# Minibinder mutations against a Melioribacter LUD domain-containing protein

The surface that the binder covered on this LUD domain-containing protein from Melioribacter was an exposed β-strand and a neighbouring patch of hydrophobic and charged side chains. In the starting design, a 72-residue minibinder, the second strand paired with the target strand while the second helix lay across the patch.

Target sequence: MMKSKEELLKEFIGKAKAACANVISVAGDPSSIKTALQKITEGENEILVSNPGIIERSFFEQIFDDAKYLKNFDKGKLRNAKTGITPAVCGIASAGSVIVPISDDLTSYISMLVRNHIVILDGNKIVSRPRELFDEENIFLQGSYSIITGPSATADMGPLVRGVHGPGKLHIIVTEGL

Starting binder: DKVSVKFFPDPDPKSPIHELFLNLPPDITAEEMEELIREFKKDMKKYSGIHGPELADMLVLFRLILRRLRSQ

Predicted starting complex, target first:
Amino acid sequence: MMKSKEELLKEFIGKAKAACANVISVAGDPSSIKTALQKITEGENEILVSNPGIIERSFFEQIFDDAKYLKNFDKGKLRNAKTGITPAVCGIASAGSVIVPISDDLTSYISMLVRNHIVILDGNKIVSRPRELFDEENIFLQGSYSIITGPSATADMGPLVRGVHGPGKLHIIVTEGL
Amino acid sequence: DKVSVKFFPDPDPKSPIHELFLNLPPDITAEEMEELIREFKKDMKKYSGIHGPELADMLVLFRLILRRLRSQ
């Protein structure tokens, strides 16, 4: 018998929190997502945002309509941003992992080099285990992906070094749709 | 693009992985998938000598992909 979406979501949240990610659940409307983002990013003036084809364009624009959201890859300016936002294609409940497509440079930079990474995950897009990503008709993960399980565990190396090997903080906003 | 899997290492030996980069181009061959599996197993041993349940299940995923490629 297959696990219900509610069971998968509960397991995912528990495992992601155990991996030291900050996880919140929100309703899937733009206003609810904006409220969560505003709380997490309070006081920040420049926030990187990428959308590698996951969030529908008009929905994305309703959420990220503030000038503080930097949506373009500019190598000279990216090093100063502390926070970056990416969507995930899905989550893996067994480990609390999120899968982020990284086929563009901005998303790759965010997933690897920012101090605070915020992942927007559709709560309906959670599989139980990695093997369930297999699809006999299509290879689900064709392309380039980052599979992220919690923030970097290098806190003992200090705040700046913590972000060098991956984000020092990971926030996962689980939504009721994207 | 080259078939690859790459661990982004976490210096904490208790952390199994922080980040796993995976590149599977649409024209991947069975031979390339075999090499990916060999490198993945080598990298798992290099970092911790442990195979967490998630990493073990990733091997199952990769072997399922290989089986599909061989059946073409």

All structures and effects on binding described here were computed, and none was measured. Each round made one mutation in the baseline, meaning the best design up to that point.

## Round 1: Leu61Glu

Leu61Glu, in the binder's helix, gave much lower predicted affinity. The leucine had rested against target Pro130, Leu133 and Phe134, and the glutamate variant could not be placed reliably. Burying a carboxylate among these nonpolar side chains probably cost too much.

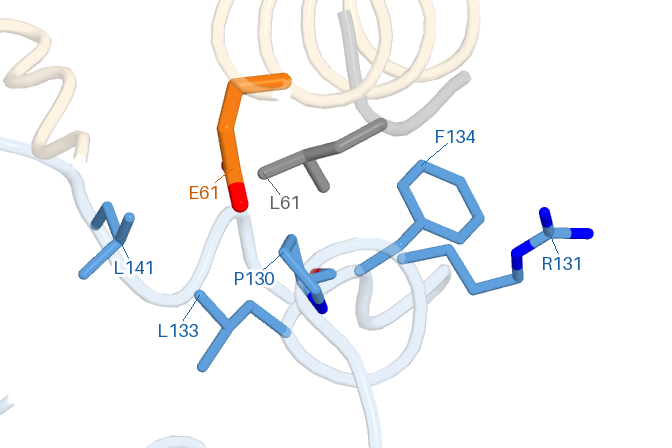
Leu61Glu overlaid on the baseline pose near target Pro130, Leu133 and Phe134, with the old side chain gray, the new one orange and target residues blue. Throughout, dashed lines are the polar contacts of just the one model drawn; some don't hold up in repeat predictions, and the text doesn't count them.

## Round 2: Glu54Asp

With Glu54Asp, earlier in the same helix, predicted affinity increased, and the variant became the baseline. Glutamate had touched target Ala95, whereas aspartate hydrogen-bonded to Ser94 and lay against Pro130. Binder His51 also reached target Ala18, while binder Leu20 lost its packing on target Ile147. The new contacts may have seated this end of the helix better.

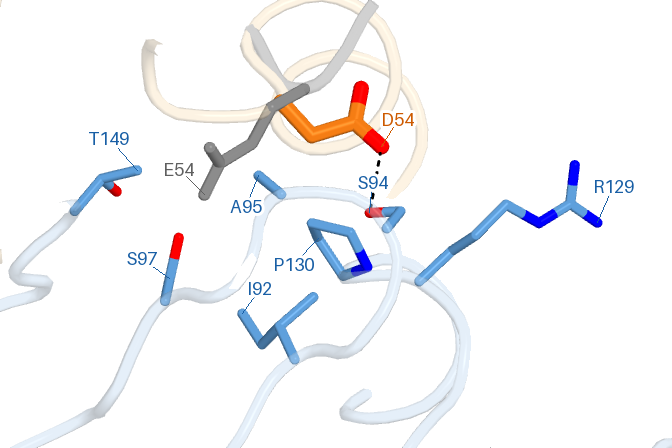
Glu54Asp with target Ser94, Ala95 and Pro130.

## Round 3: Phe21Asp

Phe21Asp, on the pairing strand, made a far poorer predicted binder. The ring had covered target Ile102, Met112 and Ser144, and without it no dependable pose emerged. A small, charged side chain presumably could not replace that broad nonpolar contact.

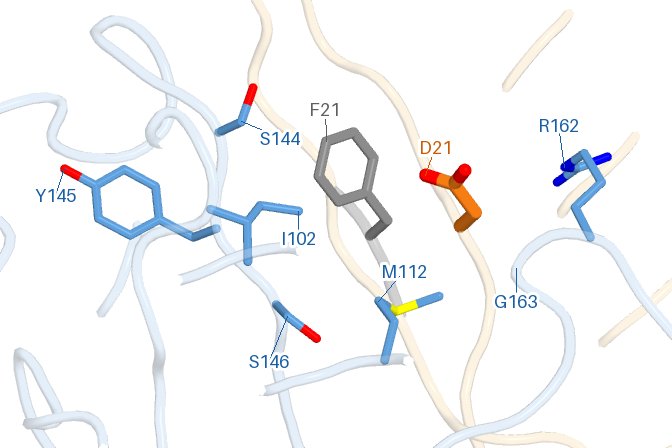
Phe21Asp with target Ile102, Met112 and Ser144.

## Round 4: Leu64Val

Predicted affinity decreased with Leu64Val in the helix. Valine still touched target Phe134, as leucine had, and binder Leu20 regained its packing on Ile147, but the contacts that binder His51 and Asp54 had made since round 2 disappeared. Valine is shorter and less suited to helices, so it may have altered how the helix sat.

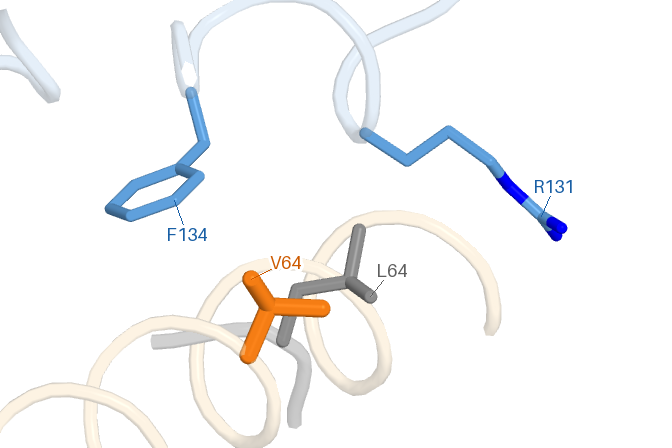
Leu64Val beside target Arg131 and Phe134.

## Round 5: Asp57Glu

Asp57Glu left predicted affinity about the same, and the baseline kept its aspartate. Both acids, projecting from the helix, lay against target Arg129 and Pro130 and formed a salt bridge with Arg131. Glutamate gave up the packing and backbone hydrogen bond to Arg131, while binder Phe8 picked up target His165 and Gly166. The shared charge pairing may explain why either length served.

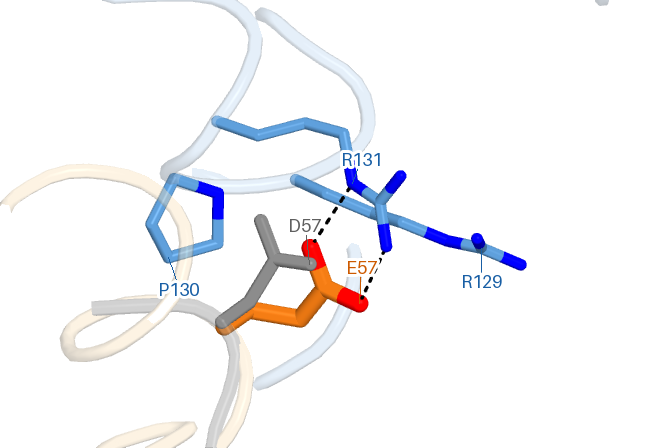
Asp57Glu with target Arg129, Pro130 and Arg131.

## Round 6: Leu64Lys

The Leu64Lys variant was a poorer predicted binder. Lysine left target Phe134 and hydrogen-bonded to the backbone of Arg131, and binder His51 and Asp54 again lost their target contacts. Taken with the valine result, this suggested that leucine's combination of length and hydrophobicity suited the position.

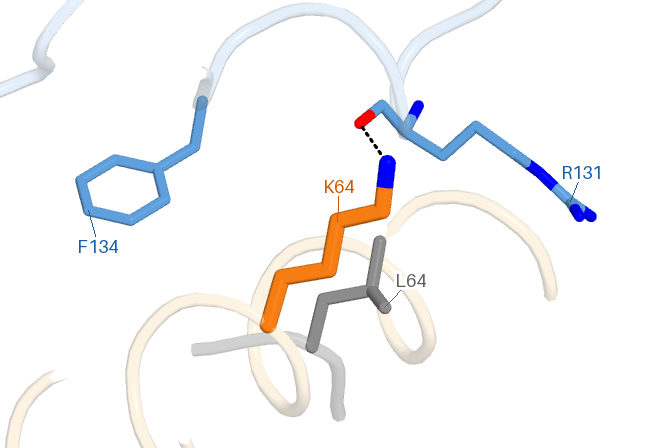
Leu64Lys beside target Arg131 and Phe134.

## Round 7: Leu20Phe

Predicted affinity was much lower for Leu20Phe, in the middle of the pairing strand. The baseline leucine shared a backbone hydrogen bond with target Ile147, but the variant had no convincing bound position. Phenylalanine has the same backbone groups, so its bulkier ring may have kept the strands from coming together.

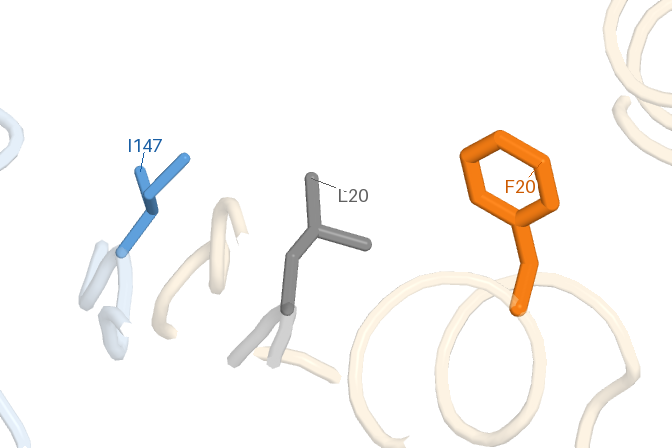
Leu20Phe overlaid on the baseline pose next to target Ile147.

## Round 8: His18Gly

His18Gly, at the start of that strand, increased predicted affinity and was carried forward. Histidine had hydrogen-bonded to the backbone of target Gly150 and leaned on Pro151 and Ser152. Glycine kept only the backbone pairing with Thr149.

The binder also shifted, bringing its Pro16 against target Ala19 and its Ile17 against target Ala19 and Cys20. Binder Phe8, Glu19 and Leu24 lost their packing on target Met112, Ser146 and Leu141, respectively. Removing the side chain may have given the preceding loop the room or flexibility to settle onto the target.

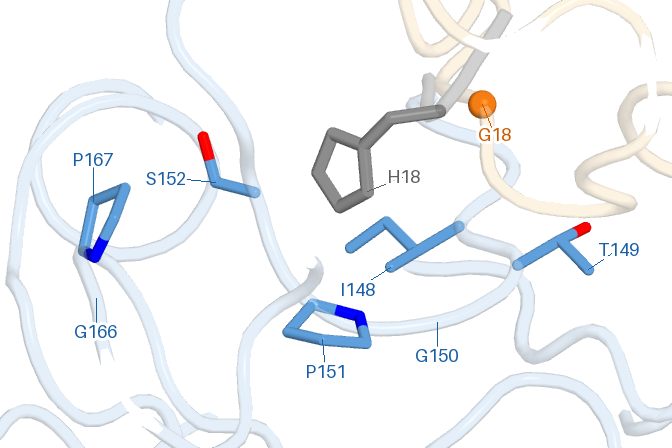
His18Gly with target Thr149, Gly150, Pro151 and Ser152.

## Round 9: Leu61Tyr

Leu61Tyr decreased predicted affinity sharply. Leucine had been surrounded by target Pro130, Arg131, Leu133 and Phe134, and with tyrosine the complex was too uncertain to interpret. As with glutamate, the site may have rejected a polar tip, and the ring was probably too bulky as well.

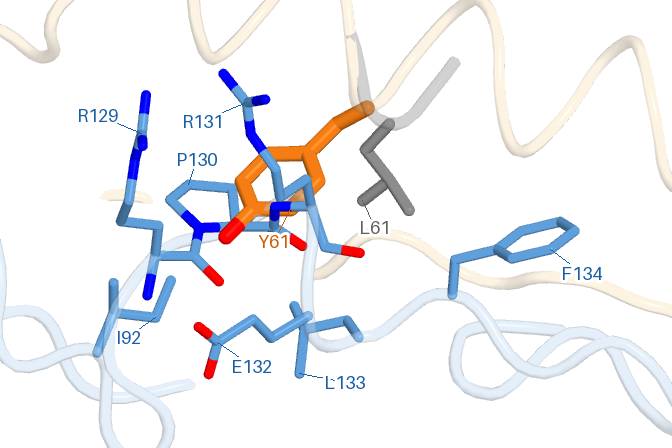
Leu61Tyr overlaid on the baseline pose among target Pro130, Arg131, Leu133 and Phe134.

## Round 10: Ser15Trp

For Ser15Trp, in the loop before the pairing strand, predicted affinity was lower. Serine had made no consistent target contact, while tryptophan reached target Ala153 and Thr154, and binder Pro26 met target Gln142. However, binder Pro16 and Ile17 came off target Ala19, and binder Leu22 came off Leu141. The large ring seems to have displaced contacts worth more than those it added.

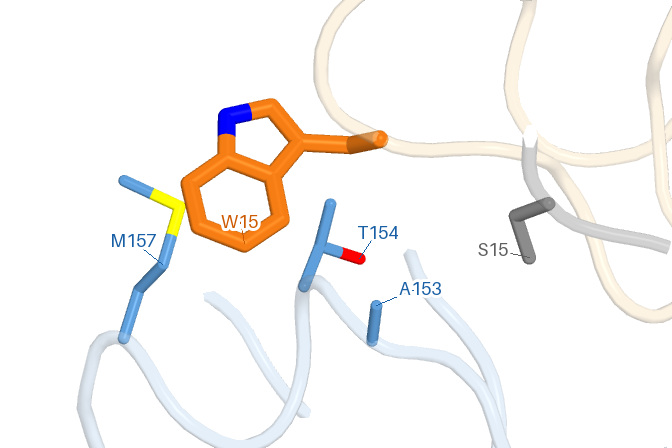
Ser15Trp near target Ala153 and Thr154, with the old binder overlaid on the new pose.

## Round 11: Asp54His

Asp54His produced a better predicted binder, which took over as the baseline. By this stage the aspartate only lay against target Pro130, and histidine touched Ala95 instead. Binder Pro53 lost contact with target Ile147, as did binder Leu61 with Arg131. These changes did not explain the gain, since the original glutamate had also touched Ala95, but the position evidently did not need an acid.

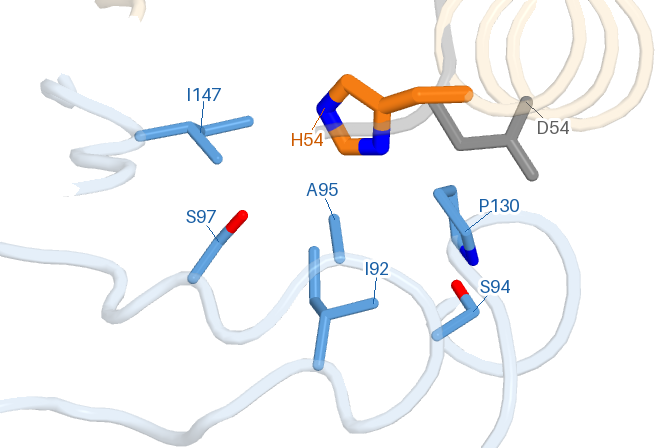
Asp54His with target Ser94, Ala95 and Pro130.

## Round 12: Leu61Lys

Predicted affinity decreased steeply with Leu61Lys. Lysine kept leucine's contact with target Phe134 and formed a salt bridge with Asp135, but abandoned Pro130 and Leu133. The binder moved: its Leu64 and Ile65 lifted off Phe134, and its Leu22 switched from target Leu141 to Phe134. The salt bridge apparently could not pay for disrupting the hydrophobic cluster.

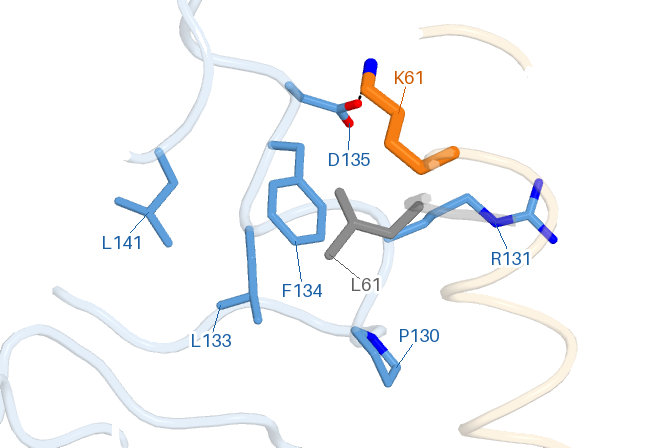
Leu61Lys with target Pro130, Leu133, Phe134 and Asp135.

## Round 13: Val60Ile

Val60Ile, one added carbon on the helix, gave a much poorer predicted binder. Both side chains rested on target Arg131, although binder Ile17, well away from the mutation, lost its contacts with target Gly150 and Pro151. The local contacts offered no clear reason for so large a drop.

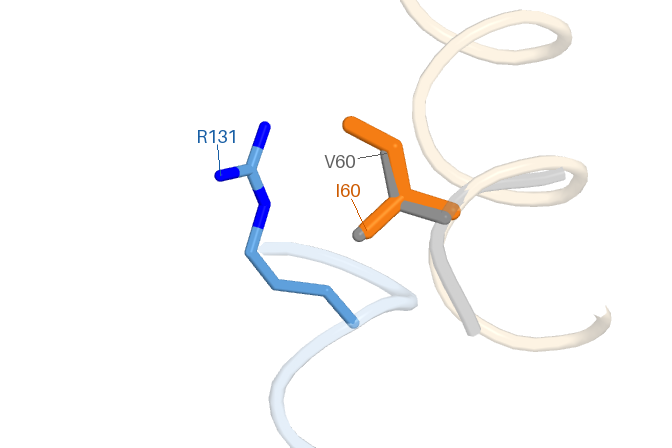
Val60Ile next to target Arg131.

## Round 14: Leu20Ala

With Leu20Ala, predicted affinity was far lower. In this baseline the leucine both paired with the backbone of target Ile147 and packed against that residue, whereas the alanine variant found no reliable pose. A methyl group was probably too small to fill the space, the opposite problem to that of phenylalanine.

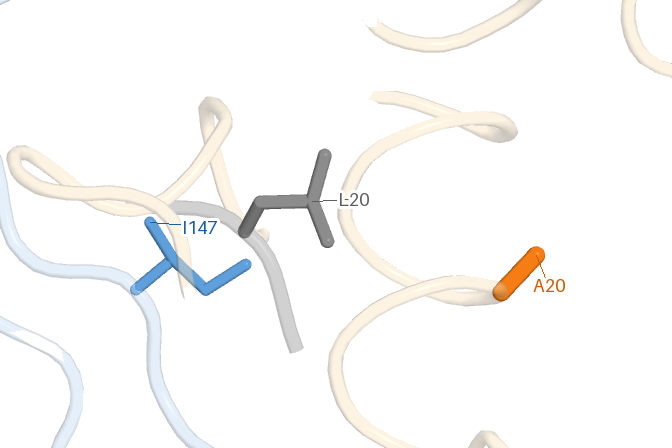
Leu20Ala overlaid on the baseline pose next to target Ile147.

## Round 15: Leu20Lys

Leu20Lys caused a large decrease in predicted affinity. The leucine's pairing and packing with target Ile147 gave way to a complex that could not be modelled with confidence. Lysine has length but is unbranched and charged, so all the substitutions here were consistent with a need for a nonpolar side chain of about leucine's size.

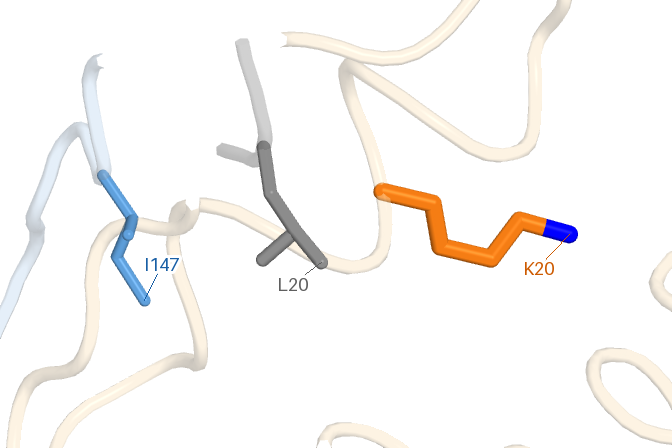
Leu20Lys overlaid on the baseline pose next to target Ile147.

## Round 16: Glu19Arg

Predicted affinity was essentially unchanged by Glu19Arg, a charge reversal on the pairing strand, and the mutation was not kept. Glutamate had hydrogen-bonded to target Ser146, while arginine bonded to the backbone of Ser111. Both lay along Ile148, suggesting that a long side chain with a polar end could serve with either charge.

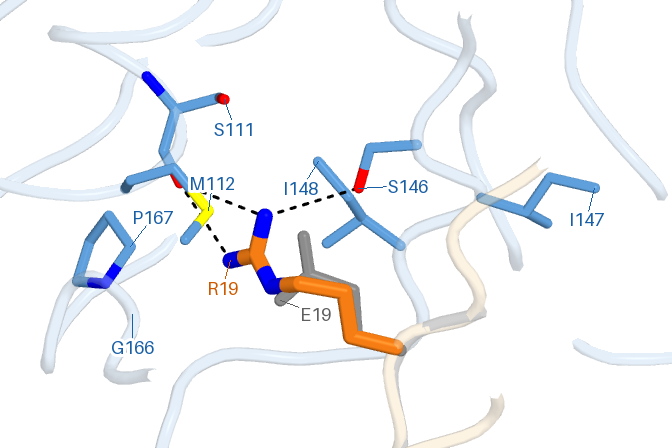
Glu19Arg with target Ser111, Ser146 and Ile148.

## Round 17: Phe21Glu

The Phe21Glu variant had much lower predicted affinity. Phenylalanine had been sitting on target Ile102, Met112 and Ser146, and glutamate left the binder's placement unresolved. The extra length over aspartate did not help, which pointed to the charge or the missing ring as the cause.

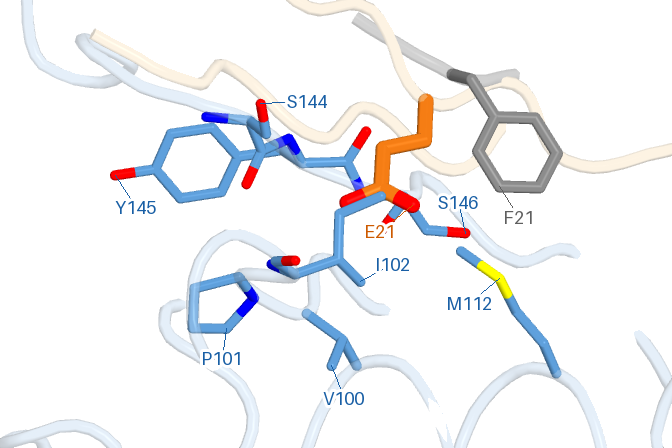
Phe21Glu overlaid on the baseline pose near target Ile102, Met112 and Ser146.

## The resulting design

The best design was the baseline from round 11. It carried His18Gly and Glu54His, the latter reached by way of aspartate. Its interface was modelled with confidence, and its predicted affinity was much higher than that of the starting binder.

Final binder: DKVSVKFFPDPDPKSPIGELFLNLPPDITAEEMEELIREFKKDMKKYSGIHGPHLADMLVLFRLILRRLRSQ

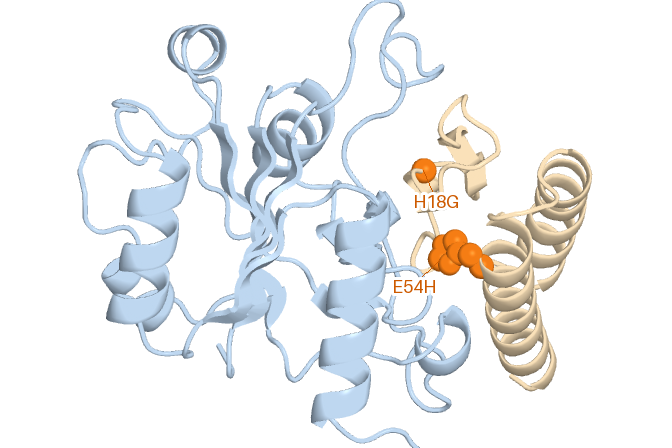
The final complex, with the target pale blue, the binder pale orange and the side chains that differ from the start as orange spheres.

## What the target wants from a binder

The predictions favored a strand that paired, through binder positions 18, 20, 22 and 24, with the backbone of target Thr149, Ile147, Tyr145 and Gly143. Along it, they favored leucine at 20 against target Ile147, over larger, smaller or charged replacements, and phenylalanine at 21 over either acid on target Ile102 and Met112. Glycine was preferred to histidine at 18, with the preceding loop lying on target Ala19 and Cys20. Position 19 accepted glutamate or arginine.

On the helix, the predictions favored leucine at 61 against target Pro130, Leu133 and Phe134, and leucine at 64 against Phe134. Either acid at 57 paired with target Arg131, valine was strongly preferred to isoleucine at 60, and histidine was the best residue tried at 54. Binder Met58, Ile65 and Arg68 also contacted the target but were never varied.

The changes to avoid, by these predictions, were charge at binder positions 20, 21, 61 and 64, a size change at 20, 60, 61 or 64, and tryptophan at 15. A new hydrogen bond or salt bridge did not make up for lost hydrophobic packing at 61 or 64.